Reading the interface of a minibinder against a DUF3060 protein

The starting design was a helical minibinder of 80 residues that laid its second and third helices across the strands and loops of its target, a DUF3060 domain-containing protein from the Telluria group.

Target sequence: MAKRLPARPFLLLMLVLGTAQGETRAEGVGPISVDAKTISVGGNGYHRSFPCNGRKLIVEGSDHVITTSGVCSDVEITGAKNQVDVAIAPQGTLDVAGTLHVVRWKSSGEPKQEISGIDNKVTRVR

Starting binder: DEEKKELYEFLLEQLEIKKEAFEIIIEKTKNPEVKKIASALLKFAEMIEEYMKNGGGDFEKVKRYLRAFNMSIIFLSKKL

Folding the sequences together gives this model.
């Protein structure tokens, strides 16, 4: 490991818990869980499509490219540089936290939005 | 509420340490992408601090913001 910026010790200390897995070769690494109420994508680098079908969509991590079909009840995106295309229930929620996310969302109503962090691009589409 | 106050003081101290690291990265890096991400993280830390100092009443939101902040640090580290 090359001698680098002083910030590396802080990052390593803060991240020790998050990198136990990662031998996925196809599209990304990290946990994906789908049950009756929730679709959860963690880790980094997944390029996936999911039928939301009334579930909550949770995207955590970085460099994910996620599209959905059907309608998600709620959407929560955390991390950096995730790209998410999603339809949200009319009384649902859209919560985006982090940096450099690109979120394209649609709804037949006015979901509650909470967008925090820096340089996120969150755009309502057709 | 004394427990929440003590925790918030500790977390604010940790955020200040991270801000100092980002300022060093911003000053020394020659990579414009790293500079952009580190600058965004500095501002994000400031946003979290402001939320916590103004009686950030919802600890679940504080945890949400810190989780997002930490994931953004991981992203920065991939660019170093």
């Amino acid at each position: 490991m090359a001698k680098r910026l002083p910030a590396r010790p802080f990052l390593l200390l803060m991240l020790v818990l998050g990198t136990a897995q990662g031998e996925t070769r196809a599209e990304g690494v990290g946990p994906i869980s789908v049950d009756a109420k929730t679709i959860s994508v963690g880790g980094n680098g997944y390029h996936r499509s999911f039928p939301c079908n009334g579930r909550k969509l949770i995207v955590e991590g970085s460099d994910h490219v996620i599209t959905t079909s059907g309608v998600c009840s709620d959407v929560e995106i955390t991390g950096a540089k995730n790209q998410v295309d999603v339809a949200i229930a009319p009384q649902g929620t859209l919560d985006v936290a982090g940096t450099l996310h690109v979120v394209r969302w649609k709804s037949s109503g006015e979901p509650k939005q909470e967008i925090s962090g820096i340089d996120n691009k969150v755009t309502r589409v057709r | 509420d004394e427990e929440k106050k003590e925790l918030y003081e500790f977390l604010l101290e940790q955020l200040e340490i991270k801000k100092e690291a980002f300022e060093i990265i911003i000053e020394k890096t020659k990579n414009p992408e790293v500079k952009k991400i580190a600058s965004a993280l500095l501002k994000f830390a400031e946003m979290i601090e402001e939320y916590m100092k103004n009686g950030g009443g919802d600890f679940e939101k504080v945890k949400r913001y810190l989780r997002a902040f930490n994931m953004s640090i991981i992203f920065l580290s991939k660019k170093l």

On the binder's third helix, R64 and R67 formed salt bridges with target D95 and E60, while M71 and F75 rested near target G79 and A80. On its second helix, A40, K43 and F44 covered the target loops around G98 and I118. All structures and changes in binding described here were predicted, not measured. Each step was compared with the baseline, the best design up to that point, and swaps always refer to binder residues.

The first step, R64K, left predicted binding about the same. The arginine had hydrogen-bonded to target T78 and the backbone of I77. Lysine gave up those bonds but kept the salt bridge to target D95 and added one to E114, which may have compensated. The baseline stayed as it was.

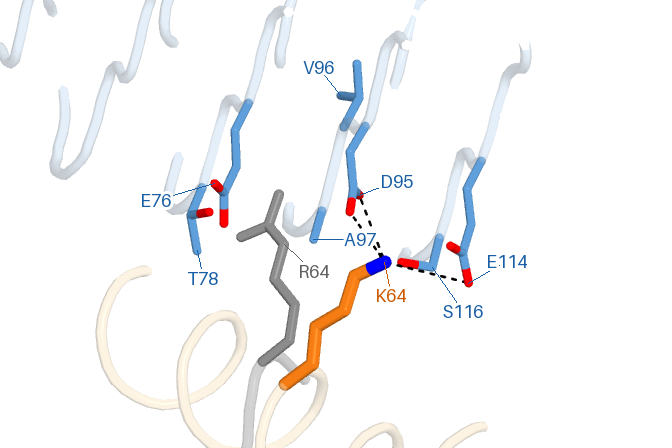
R64K, with the old side chain in gray, the new one in orange and target residues, including T78, D95 and E114, in blue. Only one of the repeated predictions is pictured each time, with dashes for its possible hydrogen bonds; the text follows the consensus of the predictions, so the two can differ.

With N70E/M71N/S72M, the design was predicted to bind worse. Binder position 70 made no steady contact in either form. M71 had lain against target E60, T78 and G79, whereas the shorter, polar asparagine only grazed the surface. Methionine at 72 could not reproduce the serine's hydrogen bonds to target T99 and the G79 backbone, and the binder shifted. Either loss could have mattered.

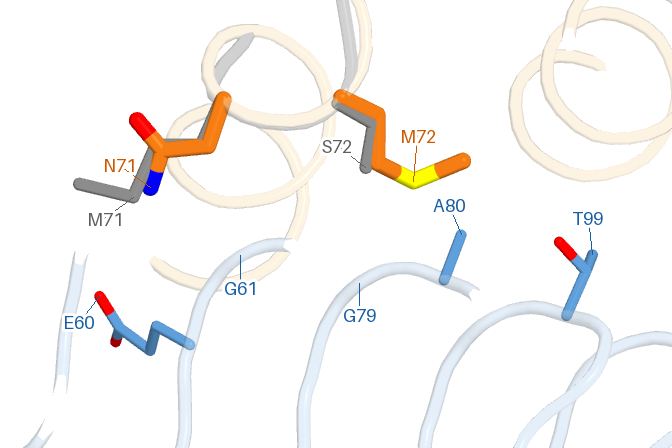
M71N/S72M near target E60, G79 and T99, with the old binder laid onto the new pose.

A68I/S72L/F75E was predicted to bind far worse. The variant could not be placed reliably, so its contacts were unknown. It enlarged the alanine facing target A97, removed the hydroxyl at binder position 72 and put a charge where a ring had lain beside target D63. Crowding, lost hydrogen bonds and repulsion were all plausible causes.

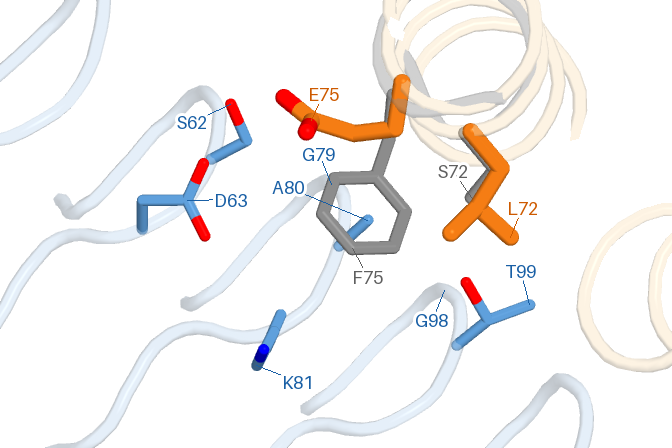
S72L/F75E near target D63, G79 and T99, with the variant laid onto the earlier pose.

Next came K36Y/K61E, for which predicted binding was worse. Binder K36 had only brushed target L100, while binder K61 had formed a salt bridge with target E114. Reversing that charge may have turned attraction into repulsion, but no dependable pose emerged to support the idea.

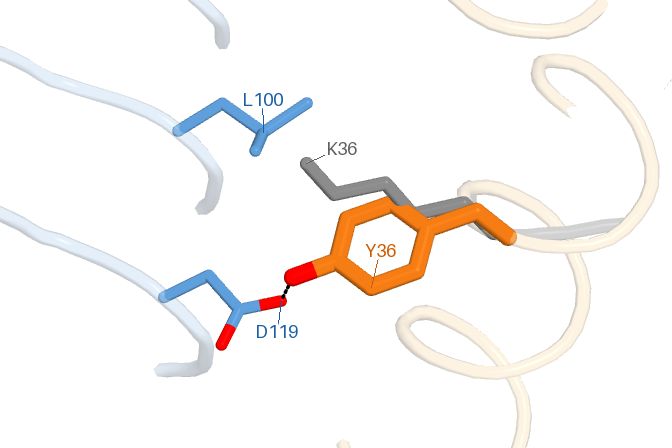
K36Y beside target L100 and D119.

The single swap F75L was predicted to bind worse. Phenylalanine had spanned target S62, D63, A80 and K81, but leucine reached only K81. The binder moved, and its S72 lost the hydrogen bond to the target backbone. Hydrophobicity alone was apparently not enough, perhaps because a broad ring can bridge the neighbouring loops.

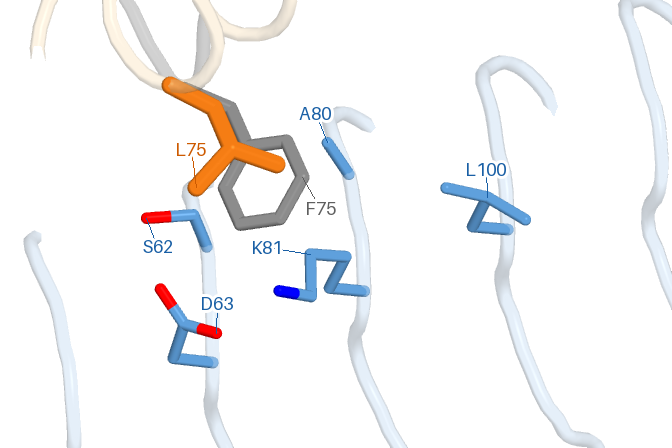
F75L among target S62, D63, A80 and K81.

M52I/Y65W was predicted to bind better and became the baseline. Tryptophan kept the tyrosine's contact with target S116 and added a hydrogen bond to it. The second helix also gained contacts, with binder K36, A40 and F44 meeting target L100, T99 and I118 respectively. Binder position 52 stayed off the interface, though an indirect contribution from it could not be excluded.

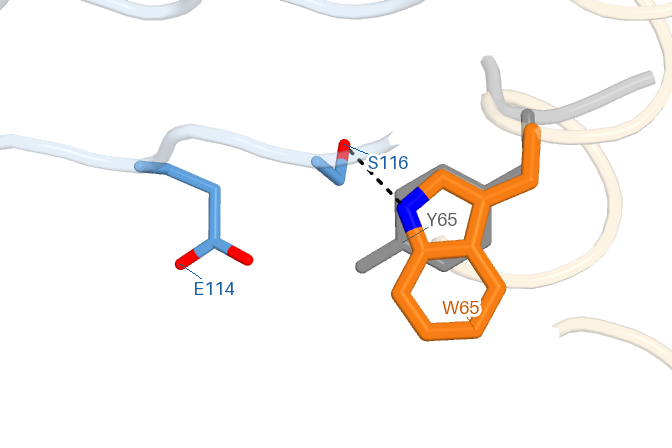
Y65W beside target E114 and S116.

Q14E made no appreciable difference to predicted binding and was not kept. This position lay on the binder's first helix, where neither glutamine nor glutamate had any lasting contact with the target.

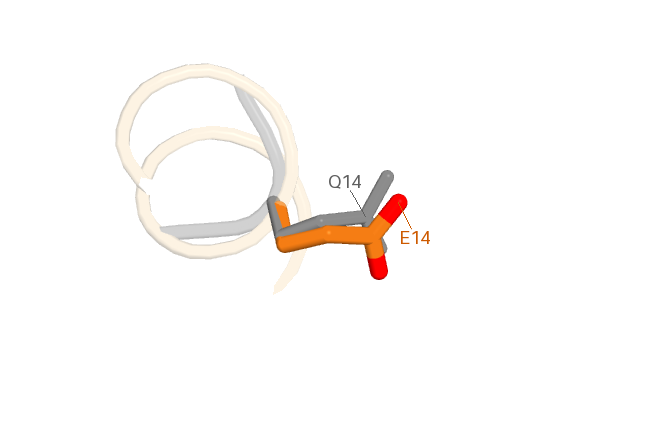
Q14E, with no target residue close enough to be drawn.

For E33D/K43F/K61Q, the prediction was far worse binding. All the replaced residues had touched the target: E33 and K61 through salt bridges to target K81 and E114, and K43 by leaning on target I118. The variant had no trustworthy pose, so the contacts could not show which swap did the damage.

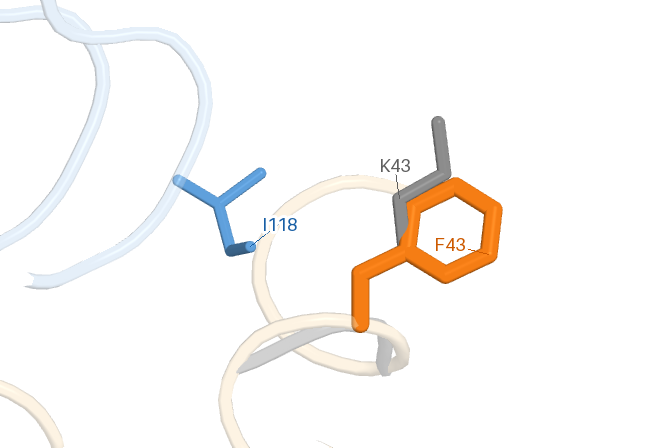
K43F beside target I118, with the variant laid onto the earlier pose.

A40M/W65F/M71N gave a design expected to bind worse. Alanine had sat against target T99 and I118, whereas methionine met L100 in a shifted pose. Phenylalanine, with no side-chain donor, lost the hydrogen bond to target S116, and asparagine at 71 made no steady contact. Both helices seemed to have loosened their hold.

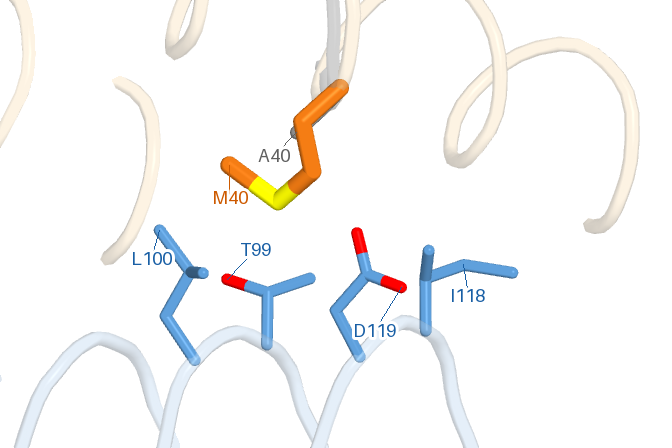
A40M near target T99, L100 and I118, with the old binder laid onto the new pose.

Q14E/A40N/S72T was predicted to bind better, and all three swaps were carried forward. Asparagine at 40 stayed against target I118 and added hydrogen bonds to T99 and D119, while binder K36 gained a salt bridge to that same aspartate. Threonine at 72 kept the bond to the backbone of target G79 and nestled against A80 and T99. Some contacts went, including the bridge from binder K61 to target E114. Since Q14E alone had been neutral, the gain probably came from one or both of the compact polar residues facing the loops.

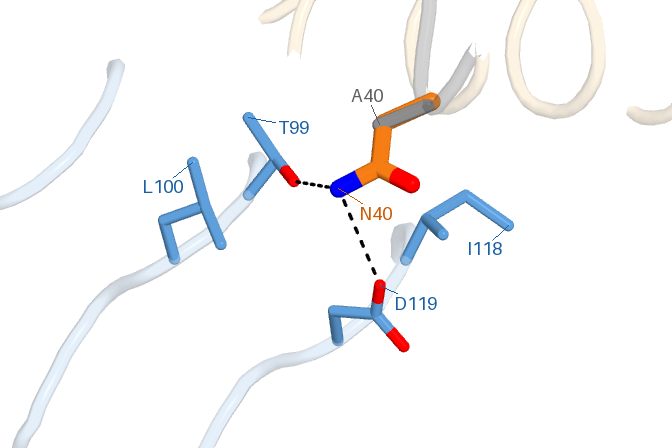
A40N near target T99, I118 and D119, with the old binder laid onto the new pose.

Predicted binding was far worse after K43G/F44Y/W65M. Tyrosine still covered target G98 and G117, as phenylalanine had. Glycine, however, nearly lost touch with target I118, and methionine lost the tryptophan's hold on target S116. The pose moved and binder N40 parted from target D119. Glycine may also have destabilized the helix.

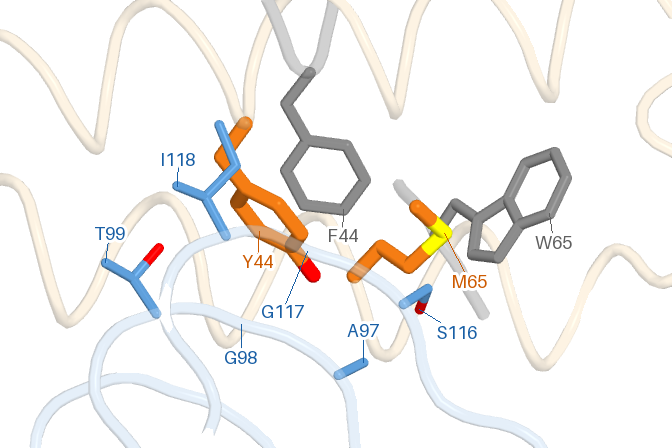
F44Y/W65M near target A97, G98, S116 and G117.

E20D/A68P/L80Q came out about level in predicted binding and was not adopted. Binder positions 20 and 80 lay off the interface. Proline traded the alanine's contact with target A97 for T78 and G79. As the binder shifted, its I37 reached target K81 and its R64 lost hydrogen bonds. Proline often disrupts a helix, but here gains and losses seemed to balance.

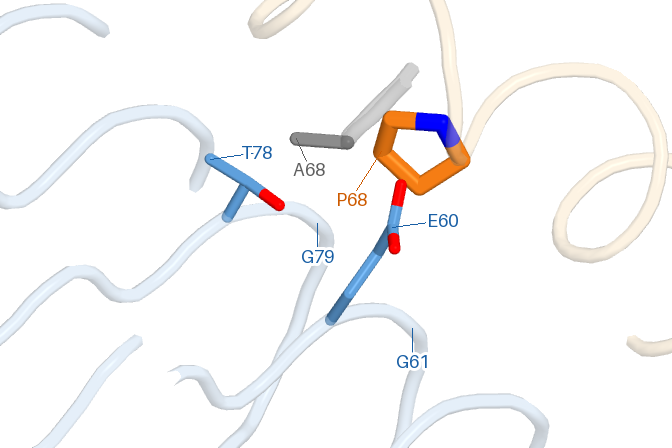
A68P near target T78 and G79, with the old binder laid onto the new pose.

R67Y on its own was predicted to bind far worse. The arginine had formed a salt bridge with target E60, which neutral tyrosine could not replace, and the variant found no convincing placement. This suggested that the charge pair helped anchor the third helix, although the ring's shape may also have been a poor fit.

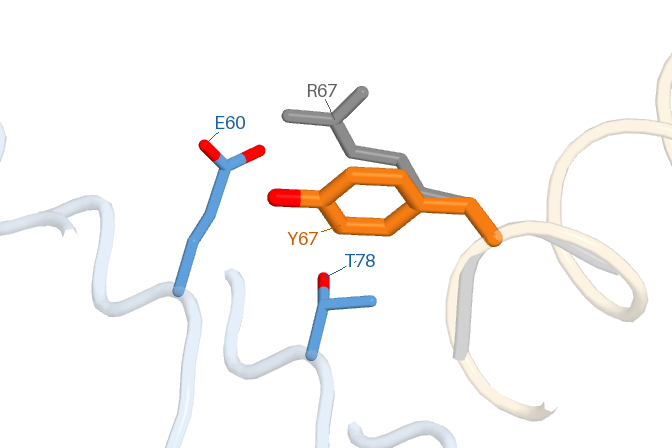
R67Y near target E60 and T78, with the variant laid onto the earlier pose.

The pair I37F/R67Y was also predicted to bind far worse. Isoleucine had only skimmed target L100, and in the altered pose phenylalanine lay against target K81 and tyrosine against T78. The salt bridges to target E60, K81 and D119 were all gone, and the new aromatic contacts apparently could not make up for them.

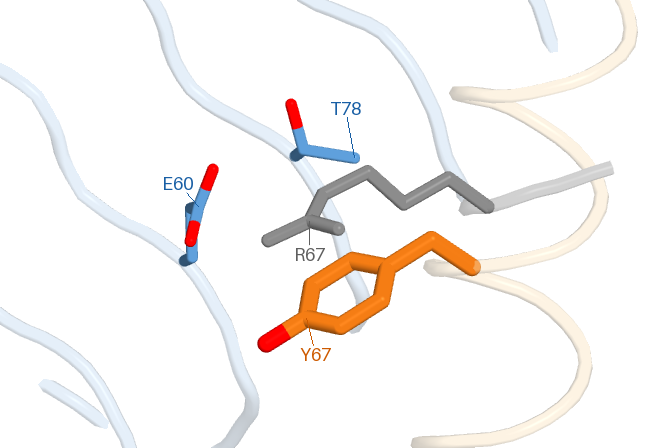
R67Y beside target E60 and T78.

With E20I/K36R/R64K, modelled binding became far worse. Binder position 20 remained out of contact, and lysine at 64 still paired with acidic target residues, E76 and D95. Arginine at 36 lost the bridge to target D119 and sat near the like-charged target K81, while binder N40 lost its hydrogen bonds as the pose changed. R64K had been neutral in the starting design, which cast suspicion on K36R without isolating it.

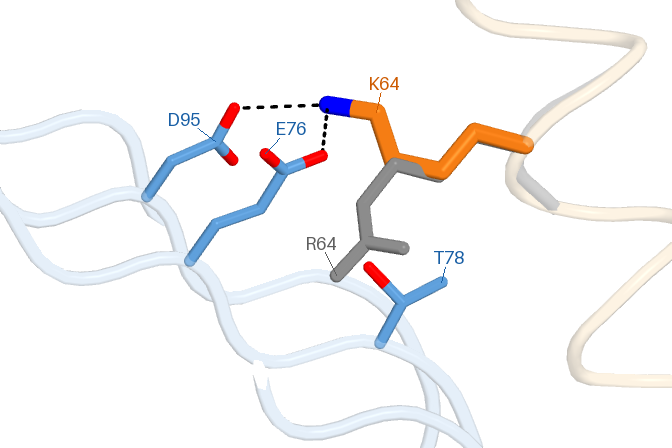
R64K near target E76, T78 and D95, with the old binder laid onto the new pose.

M71L was predicted to bind better and entered the baseline. Leucine retained the methionine's contacts with target E60, T78 and G79 and added G61, while binder R67 settled against its salt-bridge partner, target E60. The branched, less flexible side chain probably fitted more snugly on the surface left open by the target's glycines.

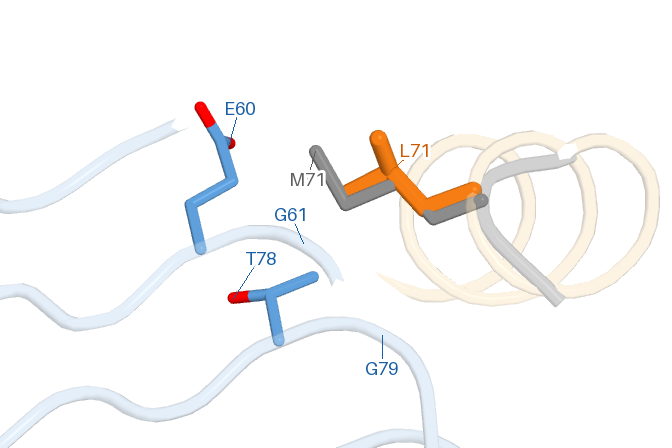
M71L among target E60, G61, T78 and G79.

E33A/F44M/F75M led to worse predicted binding. Alanine removed the salt bridge to target K81. Methionine at 44 exchanged target G117 for T99 and I118, and methionine at 75 no longer reached target D63. The binder shifted, drawing its L71 away from target E60. As with F75L, losing a flat ring may have been costly.

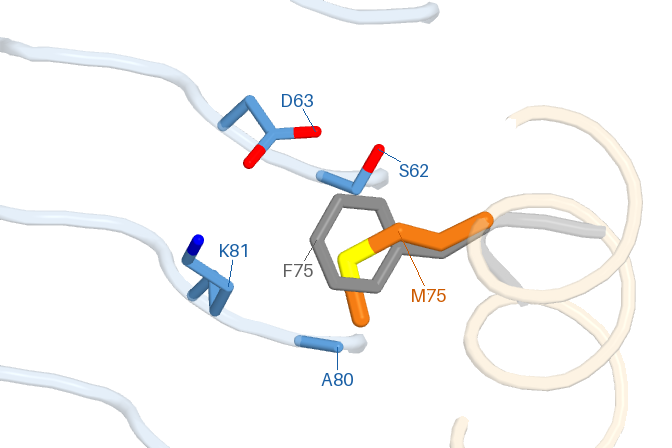
F75M near target S62, D63, A80 and K81, with the old binder laid onto the new pose.

After E33D, predicted binding was essentially unchanged, and the baseline stood. The shorter aspartate lost the salt bridge to target K81, so that bridge appeared to contribute little. By inference, the earlier setbacks involving binder position 33 owed more to the accompanying swaps.

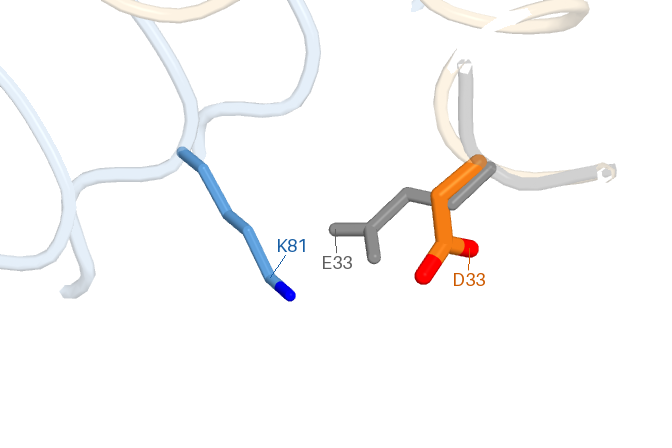
E33D with target K81.

L71E was predicted to bind far worse. Glutamate lost the leucine's contacts with target G61 and T78 and placed a negative charge next to target E60. Binder R67 gained a bridge to target E76 but no longer lay closely against E60. Repulsion and the loss of nonpolar packing were the likely causes.

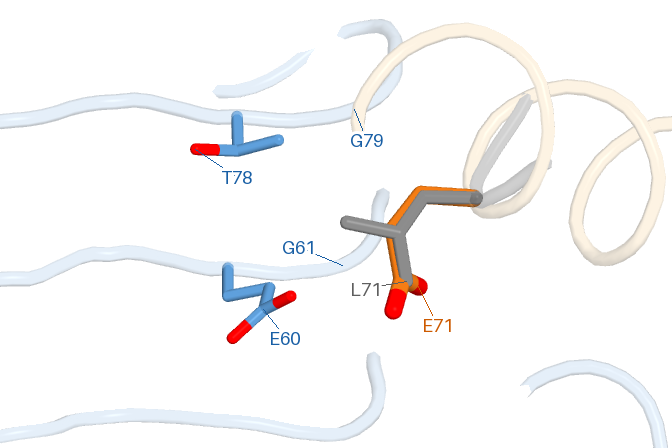
L71E near target E60, G61, T78 and G79, with the old binder laid onto the new pose.

The best design overall carried Q14E/A40N/M52I/Y65W/M71L/S72T. It was predicted to bind far better than the starting design, and its interface was modelled with confidence.

Final binder: DEEKKELYEFLLEELEIKKEAFEIIIEKTKNPEVKKIASNLLKFAEMIEEYIKNGGGDFEKVKRWLRAFNLTIIFLSKKL

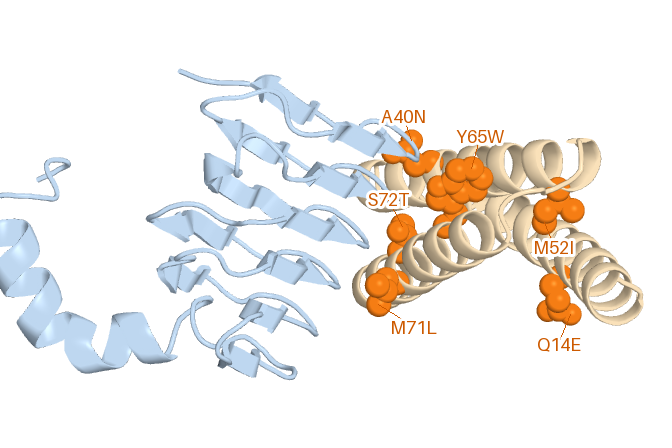
The final complex, with the target in pale blue, the binder in pale orange and the side chains that differ from the start as orange spheres.

On the binder's third helix, the predictions favored positive charges facing the acidic residues of the target's strands. Arginine at 67, opposite target E60, had the clearest support, while position 64, near target E76 and D95, accepted lysine in the starting design. They also favored leucine at 71 over target G61 and G79, and phenylalanine at 75 across the target loops bearing D63 and K81.

Other preferences rested on grouped swaps and were less certain: tryptophan at 65 to bond with target S116, a small hydroxyl side chain such as threonine at 72 for the backbone of target G79, and asparagine at 40 with lysine at 36 to engage target D119. Binder K43 and F44 completed the cover of the target loops around I118 and G98. The changes to avoid, by these predictions, were an acid at 71, tyrosine in place of the arginine at 67, loss of the ring at 75 and, more tentatively, larger nonpolar side chains at 40 or 72.